The target was a HEPN domain-containing protein from Alphaproteobacteria.

Target sequence: MPDVSLAKELIATAQTLVHAKGKRKPKQADLRRAVSTAYYAVFHALARVGADSLVGTSKSARPNRAWVEVYRSLDHGSAKTACQAATNISFPQGIKNFADAFVQLQNARHEADYNPMIRLNKMDTLSYIALAEDGINTLNDQNQNDKRAFAVWVLMSSKGVQQARNWSKRGNIRTLT

Starting minibinder sequence: MLSEEERKNIKIWLAIYKRAYKKMKKYLNDDDSDDDDGGSRSIALSLMKEIEKKIKEMEEALE

Modelled complex:
């Protein structure tokens, strides 16, 4: 059994941030950080599913270098693009639901990180955390073959895959991606 | 010309793609599971074609 996932730990951290003041009004900084943390939870869940689906889950049996390479290959921009496109093709509904949550959470993270004009409230922030948690659970519950197809779909859009094409045409100087 | 580090990285990704191809081919060939779990089968078939193309590109880069 793998240890408690980083994604689940990030969900717990986001909850802690929202409740940092107990019943008092939360700070905007804590709410913004909670939204960003919820996004990183789904990002890491997708990276883990990608590495597990393409390489394997057993630490003792899997090629660990390859597992790390897949995990680290996930790119924020290309993952969003792949998720947006996935909702329009024949993936199972659970995959599409995760993909939609991913896009929503990345958009919310961008606003929380960079838009000084937004004001988050506690309930909306809790709704983003719930969206992230539900998305993670839905993704993890999908059939292994569906997760593998989705992982390859997302990986095909990644920067690492694009760099491999560039290598075949002119050589690119990247040792790890 | 590819550096040794670039060659090592391509070899790692080549192995990853070959492993994914093998697992997806097994999925498509499994008659017992084919009755309409169906949405990902057409996607998997399309992705296998793309994986083959990328494998060829990486093998050519290593030549």
């Amino acid at each position: 059994m793998p240890d408690v996932s980083l994604a689940k730990e990030l969900i717990a951290t986001a909850q802690t941030l929202v409740h940092a003041k107990g019943k008092r009004k939360p700070k905007q900084a804590d709410l913004r950080r909670a939204v960003s943390t919820a996004y990183y939870a789904v990002f890491h869940a997708l990276a883990r599913v990608g590495a597990d689906s393409l390489v394997g889950t057993s630490k003792s049996a899997r090629p660990n270098r390859a597992w790390v390479e897949v995990y680290r290959s996930l790119d924020h921009g290309s993952a969003k693009t792949a998720c947006q496109a996935a909702t329009n093709i024949s993936f199972p509904q659970g995959i599409k639901n995760f993909a939609d949550a991913f896009v929503q959470l990345q958009n919310a993270r961008h606003e929380a990180d960079y838009n000084p004009m937004i004001r988050l409230n506690k309930m909306d922030t809790l709704s983003y955390i719930a969206l992230a948690e539900d998305g993670i659970n839905t993704l993890n519950d999908q059939n292994q073959n569906d997760k593998r197809a989705f992982a390859v779909w997302v990986l095909m859009s990644s920067k690492g895959v694009q760099q491999a094409r560039n290598w075949s045409k002119r050589g690119n100087i990247r040792t790890l991606t | 010309m590819l550096s040794e580090e670039e060659r090592k990285n391509i070899k790692i990704w080549l192995a990853i793609y070959k492993r994914a191809y093998k697992k997806m081919k097994k999925y498509l060939n499994d008659d017992d599971s084919d009755d309409d779990d169906g949405g990902s089968r057409s996607i998997a078939l399309s992705l296998m074609k793309e994986i083959e193309k990328k494998i060829k590109e990486m093998e050519e880069a290593l030549e």

All structures and outcomes described here were computed rather than measured, and remain unverified predictions.

The first mutant carried glutamate in place of the binder's Leu47, a second-helix residue that rested against the target's Ala149, Val152 and Trp153. As far as binding went, the change was predicted to be detrimental. No reliable pose emerged, probably because this nonpolar patch could not compensate for burying a charge. The starting sequence remained the working design.

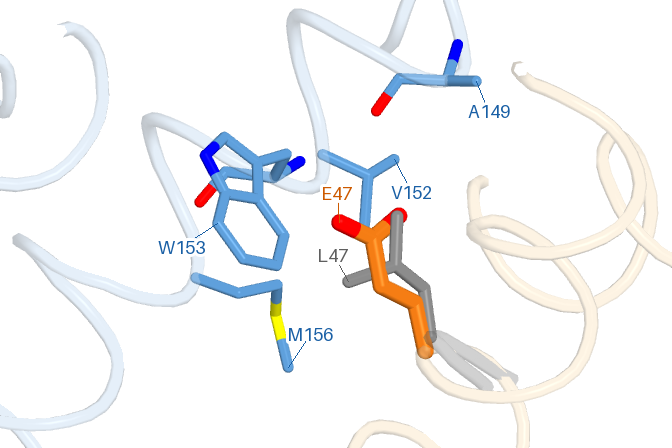
Glutamate (orange) in place of Leu47 (gray), with target residues Ala149, Val152, Trp153 and Met156 (blue). The close-ups each come from a single predicted structure, whose polar contacts are dashed; the discussion ignores those that don't recur across predictions.

Tyrosine was next tried in place of the binder's Ala44, which lay on the same helix without a steady target contact. Predicted binding strength was higher than for the working design. The tyrosine lay against the target's Asn145 and Ala149 and hydrogen-bonded to Asp146 and the backbone of Asn145 and Asp146, while the binder's Ser40 gave up its own bond to Asp146. The larger side chain apparently reached surface that alanine could not, and this mutant became the working design.

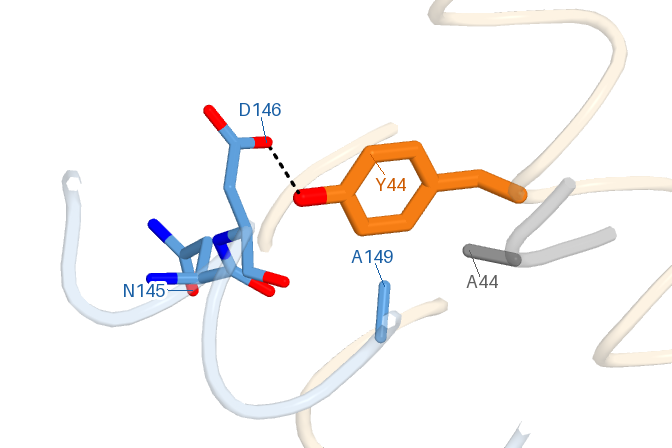
Tyrosine in place of Ala44, with target residues Asn145, Asp146 and Ala149.

Glycine in place of the binder's Leu2 was combined with lysine in place of Arg19. Leu2, in the N-terminal loop, had no steady partner, whereas Arg19, on the first helix, touched the target's Val55 and hydrogen-bonded to the backbone of its Leu54. Relative to the working design, predicted binding deteriorated. Lysine bonded to the backbone of Val55 instead, but this mutant alone could not separate the two changes, and neither was kept.

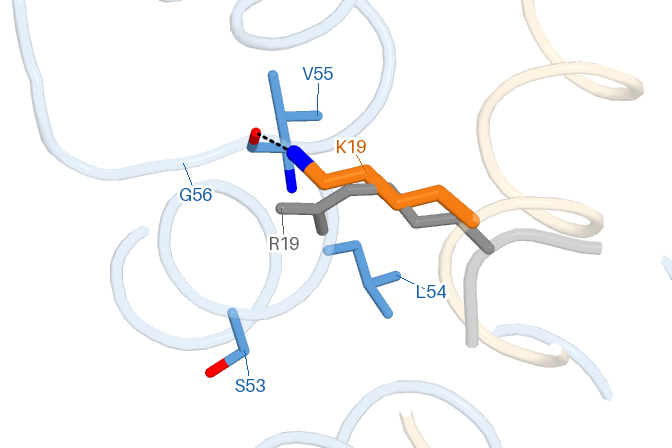
Lysine in place of Arg19, with target residues Ser53, Leu54, Val55 and Gly56.

Another mutant had phenylalanine in place of Ile10 and valine in place of Ala20, both on the binder's first helix. Ile10 had only grazed the target's Ala164, and Ala20 its Leu54 and Val152. Engineered into the working design, the pair greatly loosened modelled binding and was discarded. Phe10 met the target's Ala164, and Val20 its Leu54 and Arg148, but the binder's Met24 lost Ala149 and Val152, and Arg19 lost its backbone bond. Added bulk may have displaced these neighbours.

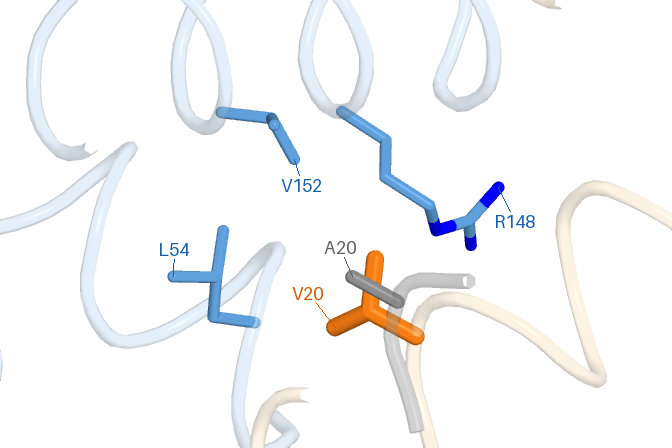
Valine in place of Ala20, with target residues Leu54, Arg148 and Val152.

Glutamine in place of the binder's Asn9 accompanied isoleucine in place of Glu50. Asn9 had hydrogen-bonded to the target's Glu69, and Glu50 had leaned on its Met156. In the computational screen, these changes were predicted to weaken binding greatly and were dropped. Without a dependable pose, neither a mismatched longer amide nor an awkward branched side chain could be singled out.

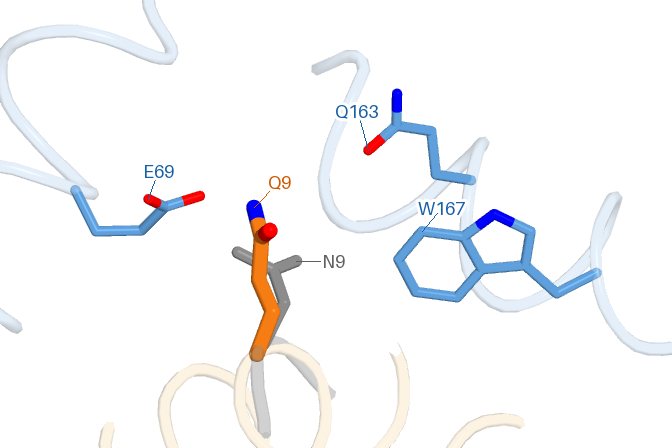
Glutamine in place of Asn9, overlaid on the earlier design's pose, with target residues Glu69, Gln163 and Trp167.

Glutamine was then tested in place of the binder's Met58, a second-helix residue with no lasting target contact. With this change, the modelled complex seemed much more loosely bound. Glutamine found no partner either, but the binder's Tyr44 lost its bonds to the target's Asp146. Methionine may have supported the binder's own fold, although the contacts did not establish this. It was retained.

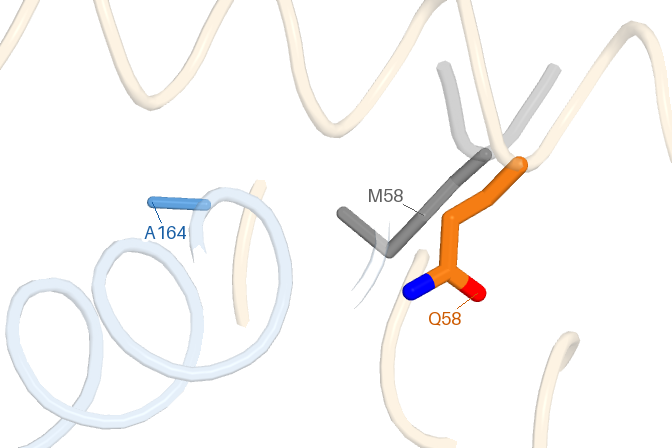
Glutamine in place of Met58, with target residue Ala164.

The next mutant placed glutamine, phenylalanine and lysine in place of the binder's Glu6, Tyr27 and Ile51, respectively. These had brushed the target's Trp167, rested on Asn145 and packed against Val152, in that order. For binding, the combination was predicted to be highly detrimental and was rejected. No convincing pose was found. A lysine charge against nonpolar Val152 was a plausible cause, though it was not tested alone.

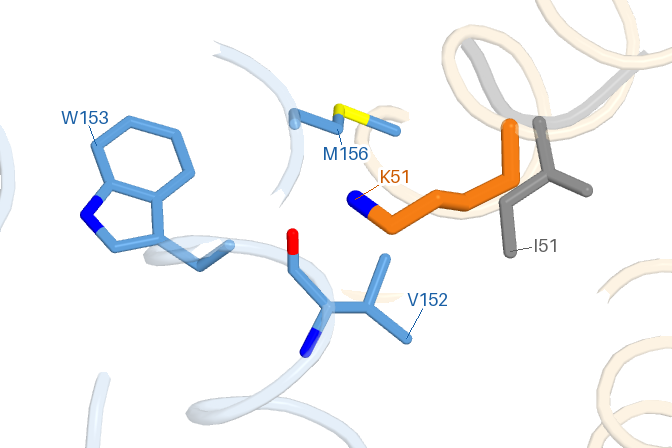
Lysine in place of Ile51, overlaid on the earlier design's pose, with target residues Val152, Trp153 and Met156.

Phenylalanine in place of the binder's Ile10, which skimmed the target's Ala164, was then examined by itself. Predicted binding strength was about level with the working design. The ring reached the target's Ala164 and Trp167 without evident benefit and was not adopted. Its tolerance suggested that valine at position 20, alone or through the pairing, had caused the earlier large loss.

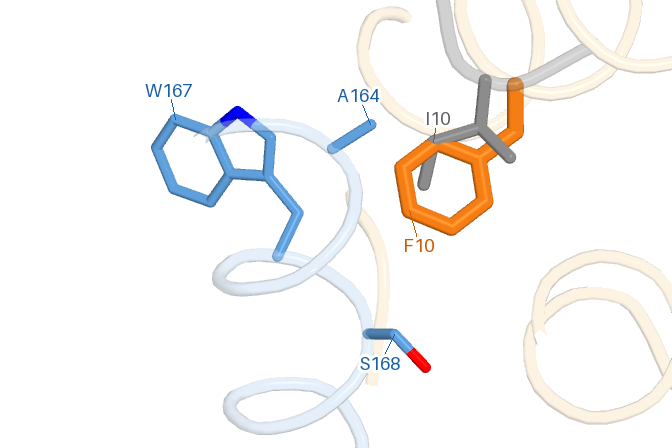
Phenylalanine in place of Ile10, with target residues Ala164, Trp167 and Ser168.

Glutamate was introduced in place of the binder's Leu2, which had no regular partner on the target. Relative to the working design, computed binding deteriorated sharply. Glutamate made no steady contact either, but the pose shifted and the binder's Met24 left the target's Val152. Direct contacts did not explain so large an effect, and the change was dropped.

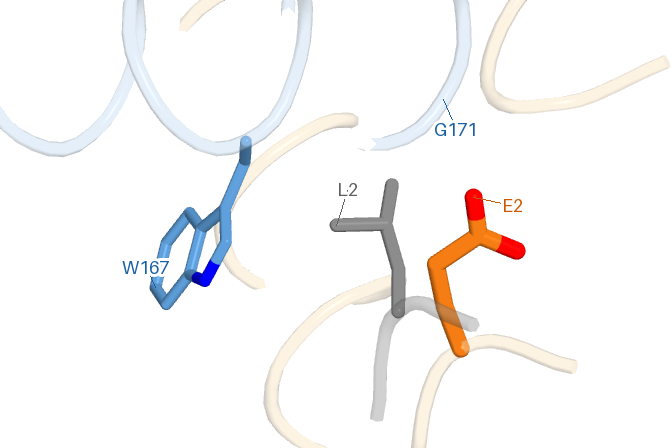
Glutamate in place of Leu2, with target residues Trp167 and Gly171.

Glycine in place of the same loop leucine was also tested alone. This change loosened modelled binding and was not kept. Glycine stayed unengaged, although the binder's Tyr17 and Ile51 gained contact with the target's Met156. It could therefore account for the earlier loss alongside Lys19. Glycine and glutamate may both have removed a fleeting nonpolar contact near the target's Trp167.

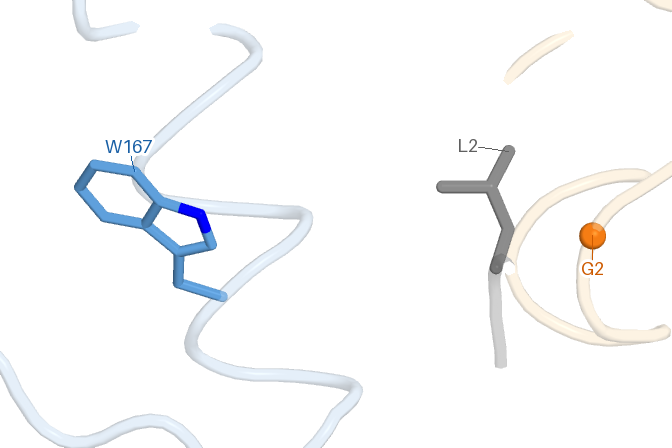
Glycine in place of Leu2, with target residue Trp167.

Phenylalanine in place of the binder's Tyr44 was paired with serine in place of Ala61. Tyr44 had hydrogen-bonded to the target's Asn145 and Asp146, while Ala61 scarcely reached its Ser168. The pair was predicted to weaken binding greatly and was set aside. No credible pose remained. Loss of the tyrosine hydroxyl was the likelier cause, though this mutant did not isolate it.

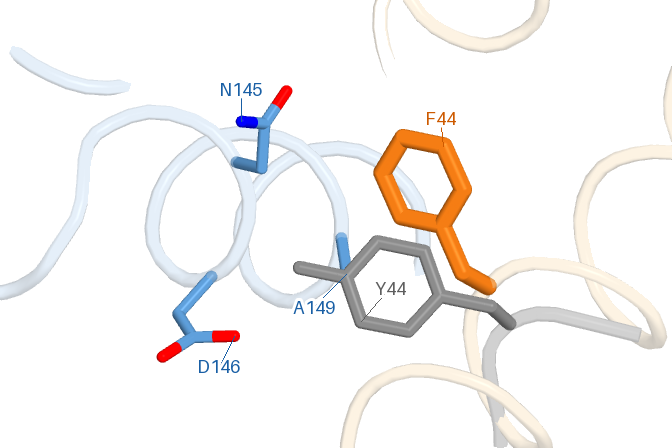
Phenylalanine in place of Tyr44, with target residues Asn145, Asp146 and Ala149.

A further mutant carried tyrosine in place of the binder's Leu2, methionine in place of Ala20 and aspartate in place of Lys54. Leu2 had no steady contact, Ala20 lightly touched the target's Leu54 and Val152, and Lys54 grazed its Met156. With these changes, the predicted complex seemed far more loosely bound, and none was kept. The pose was unresolved. Crowding at position 20 would agree with the valine result, but any of the changes could have contributed.

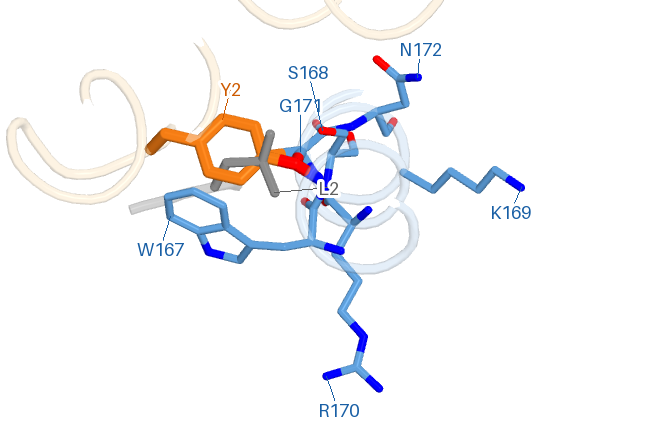
Tyrosine in place of Leu2, with target residues Trp167 through Asn172.

Proline was tried in place of the binder's Ile12, which lay against the target's Arg65, Ala66 and Glu69. As far as binding went, it was predicted to be severely detrimental and was discarded. No trustworthy pose was obtained. Proline lacks the backbone amide hydrogen that a helix needs, so it probably distorted the first helix as well as removing isoleucine's packing.

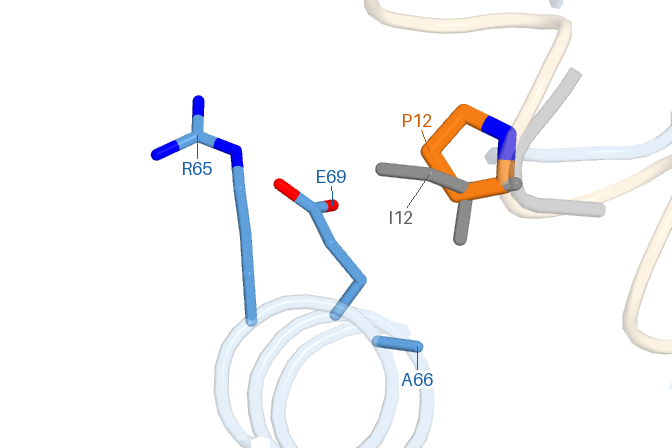
Proline in place of Ile12, with target residues Arg65, Ala66 and Glu69.

Arginine in place of the binder's Trp13 came with glutamate in place of Lys54. The tryptophan had covered the target's Glu69, Val70 and Ser73, while the lysine only skirted Met156. Predicted binding strength was far lower than for the working design, which stayed unchanged. The mutant had no reliable pose. A flexible, charged arginine might poorly replace a broad aromatic ring, but the glutamate could also have been responsible.

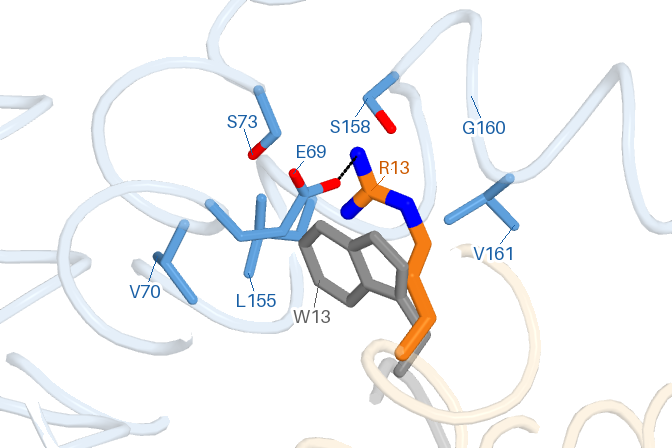
Arginine in place of Trp13, with target residues including Glu69, Val70, Ser73 and Val161.

Glutamate in place of the binder's Lys54, beside the target's Met156, was also combined with valine in place of Ile12, which contacted the target's Arg65, Ala66 and Glu69. Relative to the working design, modelled binding deteriorated markedly, and both were rejected. Glu54 formed a salt bridge with the target's Arg165, but the shorter Val12 no longer reached Ala66, and the binder's Met24 lost Val152. The new charge pair evidently did not offset the costs, whichever change imposed them.

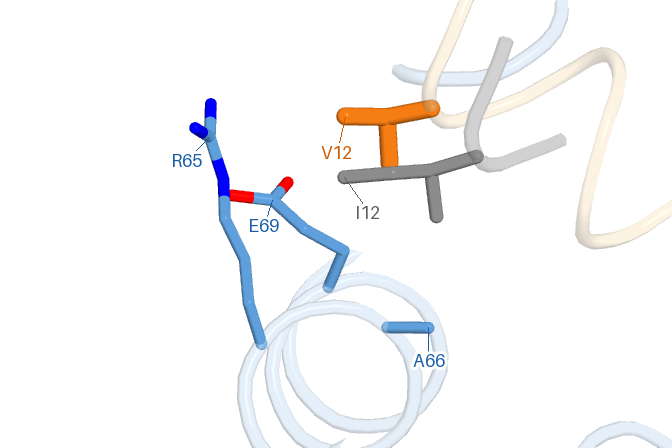
Valine in place of Ile12, with target residues Arg65, Ala66 and Glu69.

Leucine in place of the binder's Tyr17 accompanied aspartate in place of Lys23. Tyr17 had lightly touched the target's Leu155, Met156 and Val161, and Lys23 had rested against the similarly charged Arg148. Together, the changes loosened predicted binding and were not retained. Asp23 still touched Arg148 without the repulsion, but Leu17 only grazed Met156, and the binder's Met24 lost the target's Ala149 and Val152. Lost nonpolar packing may have outweighed the electrostatic relief.

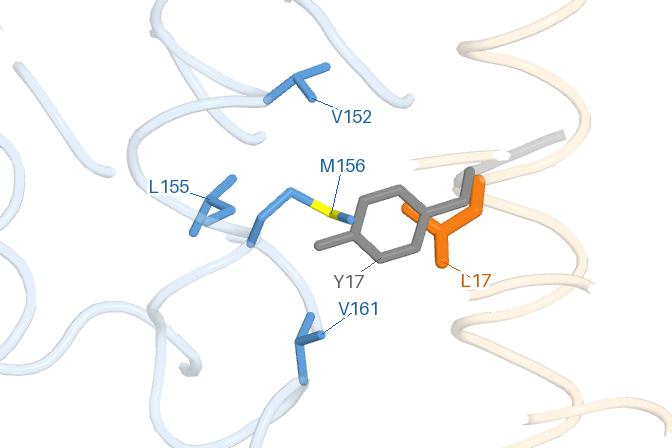
Leucine in place of Tyr17, with target residues Val152, Leu155, Met156 and Val161.

Phenylalanine in place of the binder's Tyr44, the hydrogen-bonding partner of the target's Asn145 and Asp146, was then tested alone. The screen predicted that it would weaken binding greatly, and again no dependable pose emerged. Because only the hydroxyl had been removed, its hydrogen bonds probably explained tyrosine's advantage over both alanine and phenylalanine. Tyrosine was kept.

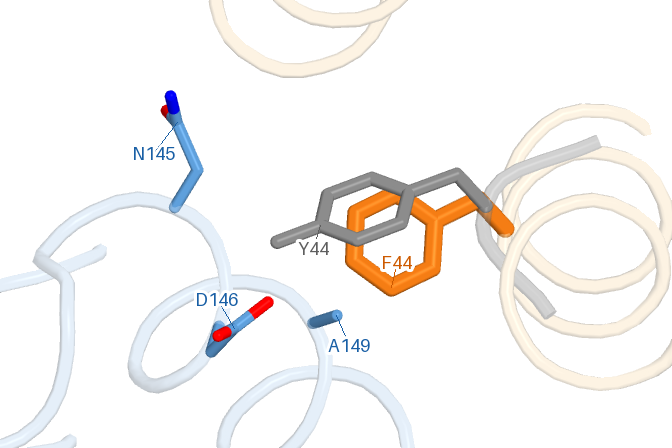
Phenylalanine alone in place of Tyr44, with target residues Asn145, Asp146 and Ala149.

Phenylalanine in place of the binder's Met24 was combined with valine in place of Ile43. Met24 had contacted the target's Ala149 and Val152, and Ile43 its loop residues Ile89 and Phe91. With this pair, the modelled complex seemed more tightly bound. Phe24 preserved methionine's contacts and added Arg148, while Val43 kept Phe91 and exchanged Ile89 for Ser90. The ring may have filled its site better, though neither change was isolated. Both entered the working design.

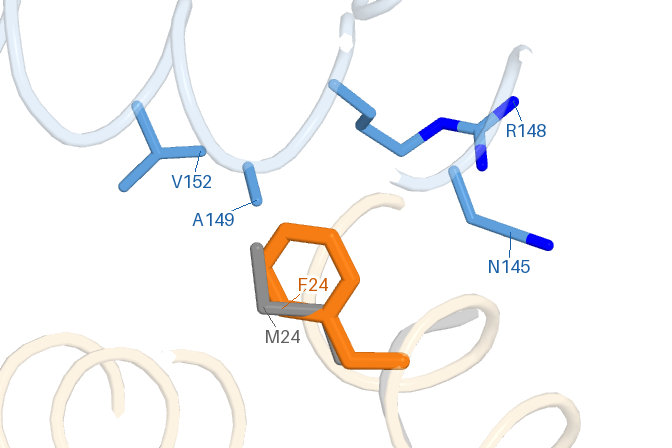
Phenylalanine in place of Met24, with target residues Asn145, Arg148, Ala149 and Val152.

The next mutant had valine in place of the binder's Ile16, serine in place of Asp31 and methionine in place of Ser46. Ile16 had touched the target's Leu54, Val55 and Val70, while the others had no steady partners. For binding, the combination was predicted to be beneficial, and it became the working design. Val16 retained only Leu54, Ser31 remained unengaged, and Met46 settled against the target's Trp153. Methionine packs well on aromatic rings, which offered a possible explanation, but credit could not be assigned to one change.

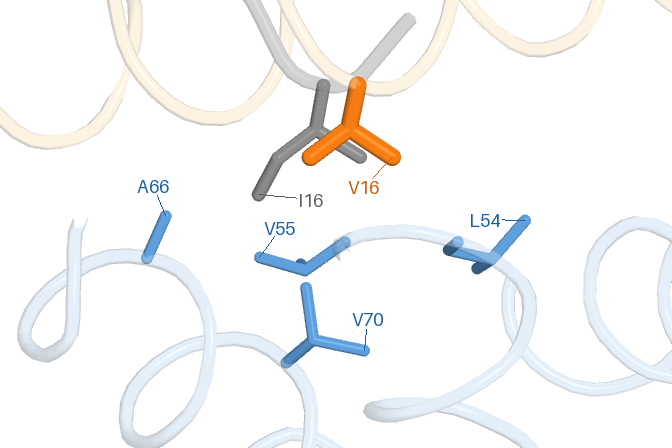
Valine in place of Ile16, with target residues Leu54, Val55, Ala66 and Val70.

This mutant was the best overall, with a confidently modelled interface and far stronger predicted binding than the starting design. It carried the acquired Val16, Phe24, Ser31, Val43, Tyr44 and Met46.

Final sequence: MLSEEERKNIKIWLAVYKRAYKKFKKYLNDSDSDDDDGGSRSVYLMLMKEIEKKIKEMEEALE

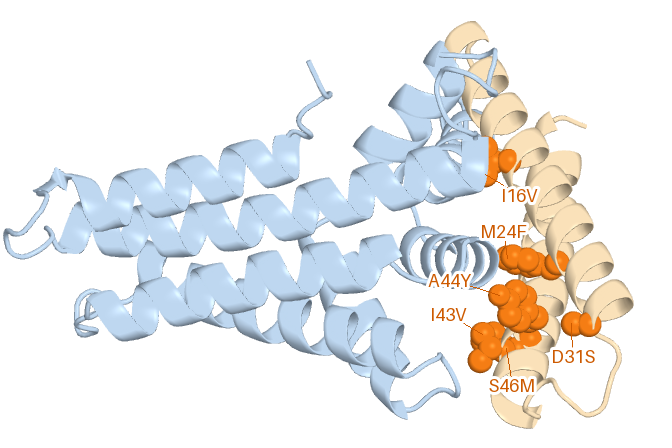
The final complex, with the target in pale blue, the binder in pale orange and side chains differing from the start as orange spheres.

Overall, the predictions favoured nonpolar coverage of the target's Ala149, Val152, Trp153 and Met156, supplied by the binder's Tyr17, Phe24, Met46, Leu47 and Ile51. Beside this patch, they favoured tyrosine at binder position 44, with its hydroxyl available to the target's Asn145 and Asp146. The binder's Ile12 and aromatic Trp13 covered the surface around the target's Glu69, Val43 met its Phe91, and Arg19 bonded to the backbone of its Leu54. The evidence was firmest for positions 44, 47 and 12, which were changed singly.

The predictions disfavoured charge in the nonpolar patch, proline in the first helix and, less certainly, anything larger than alanine at binder position 20. Acidic residues facing the target's Arg148 or Arg165 brought no net gain in the combinations tried, nor did a larger ring at binder position 10. The models also favoured retaining the binder's Leu2 and Met58, which were sensitive to change despite having no steady target contact when tested.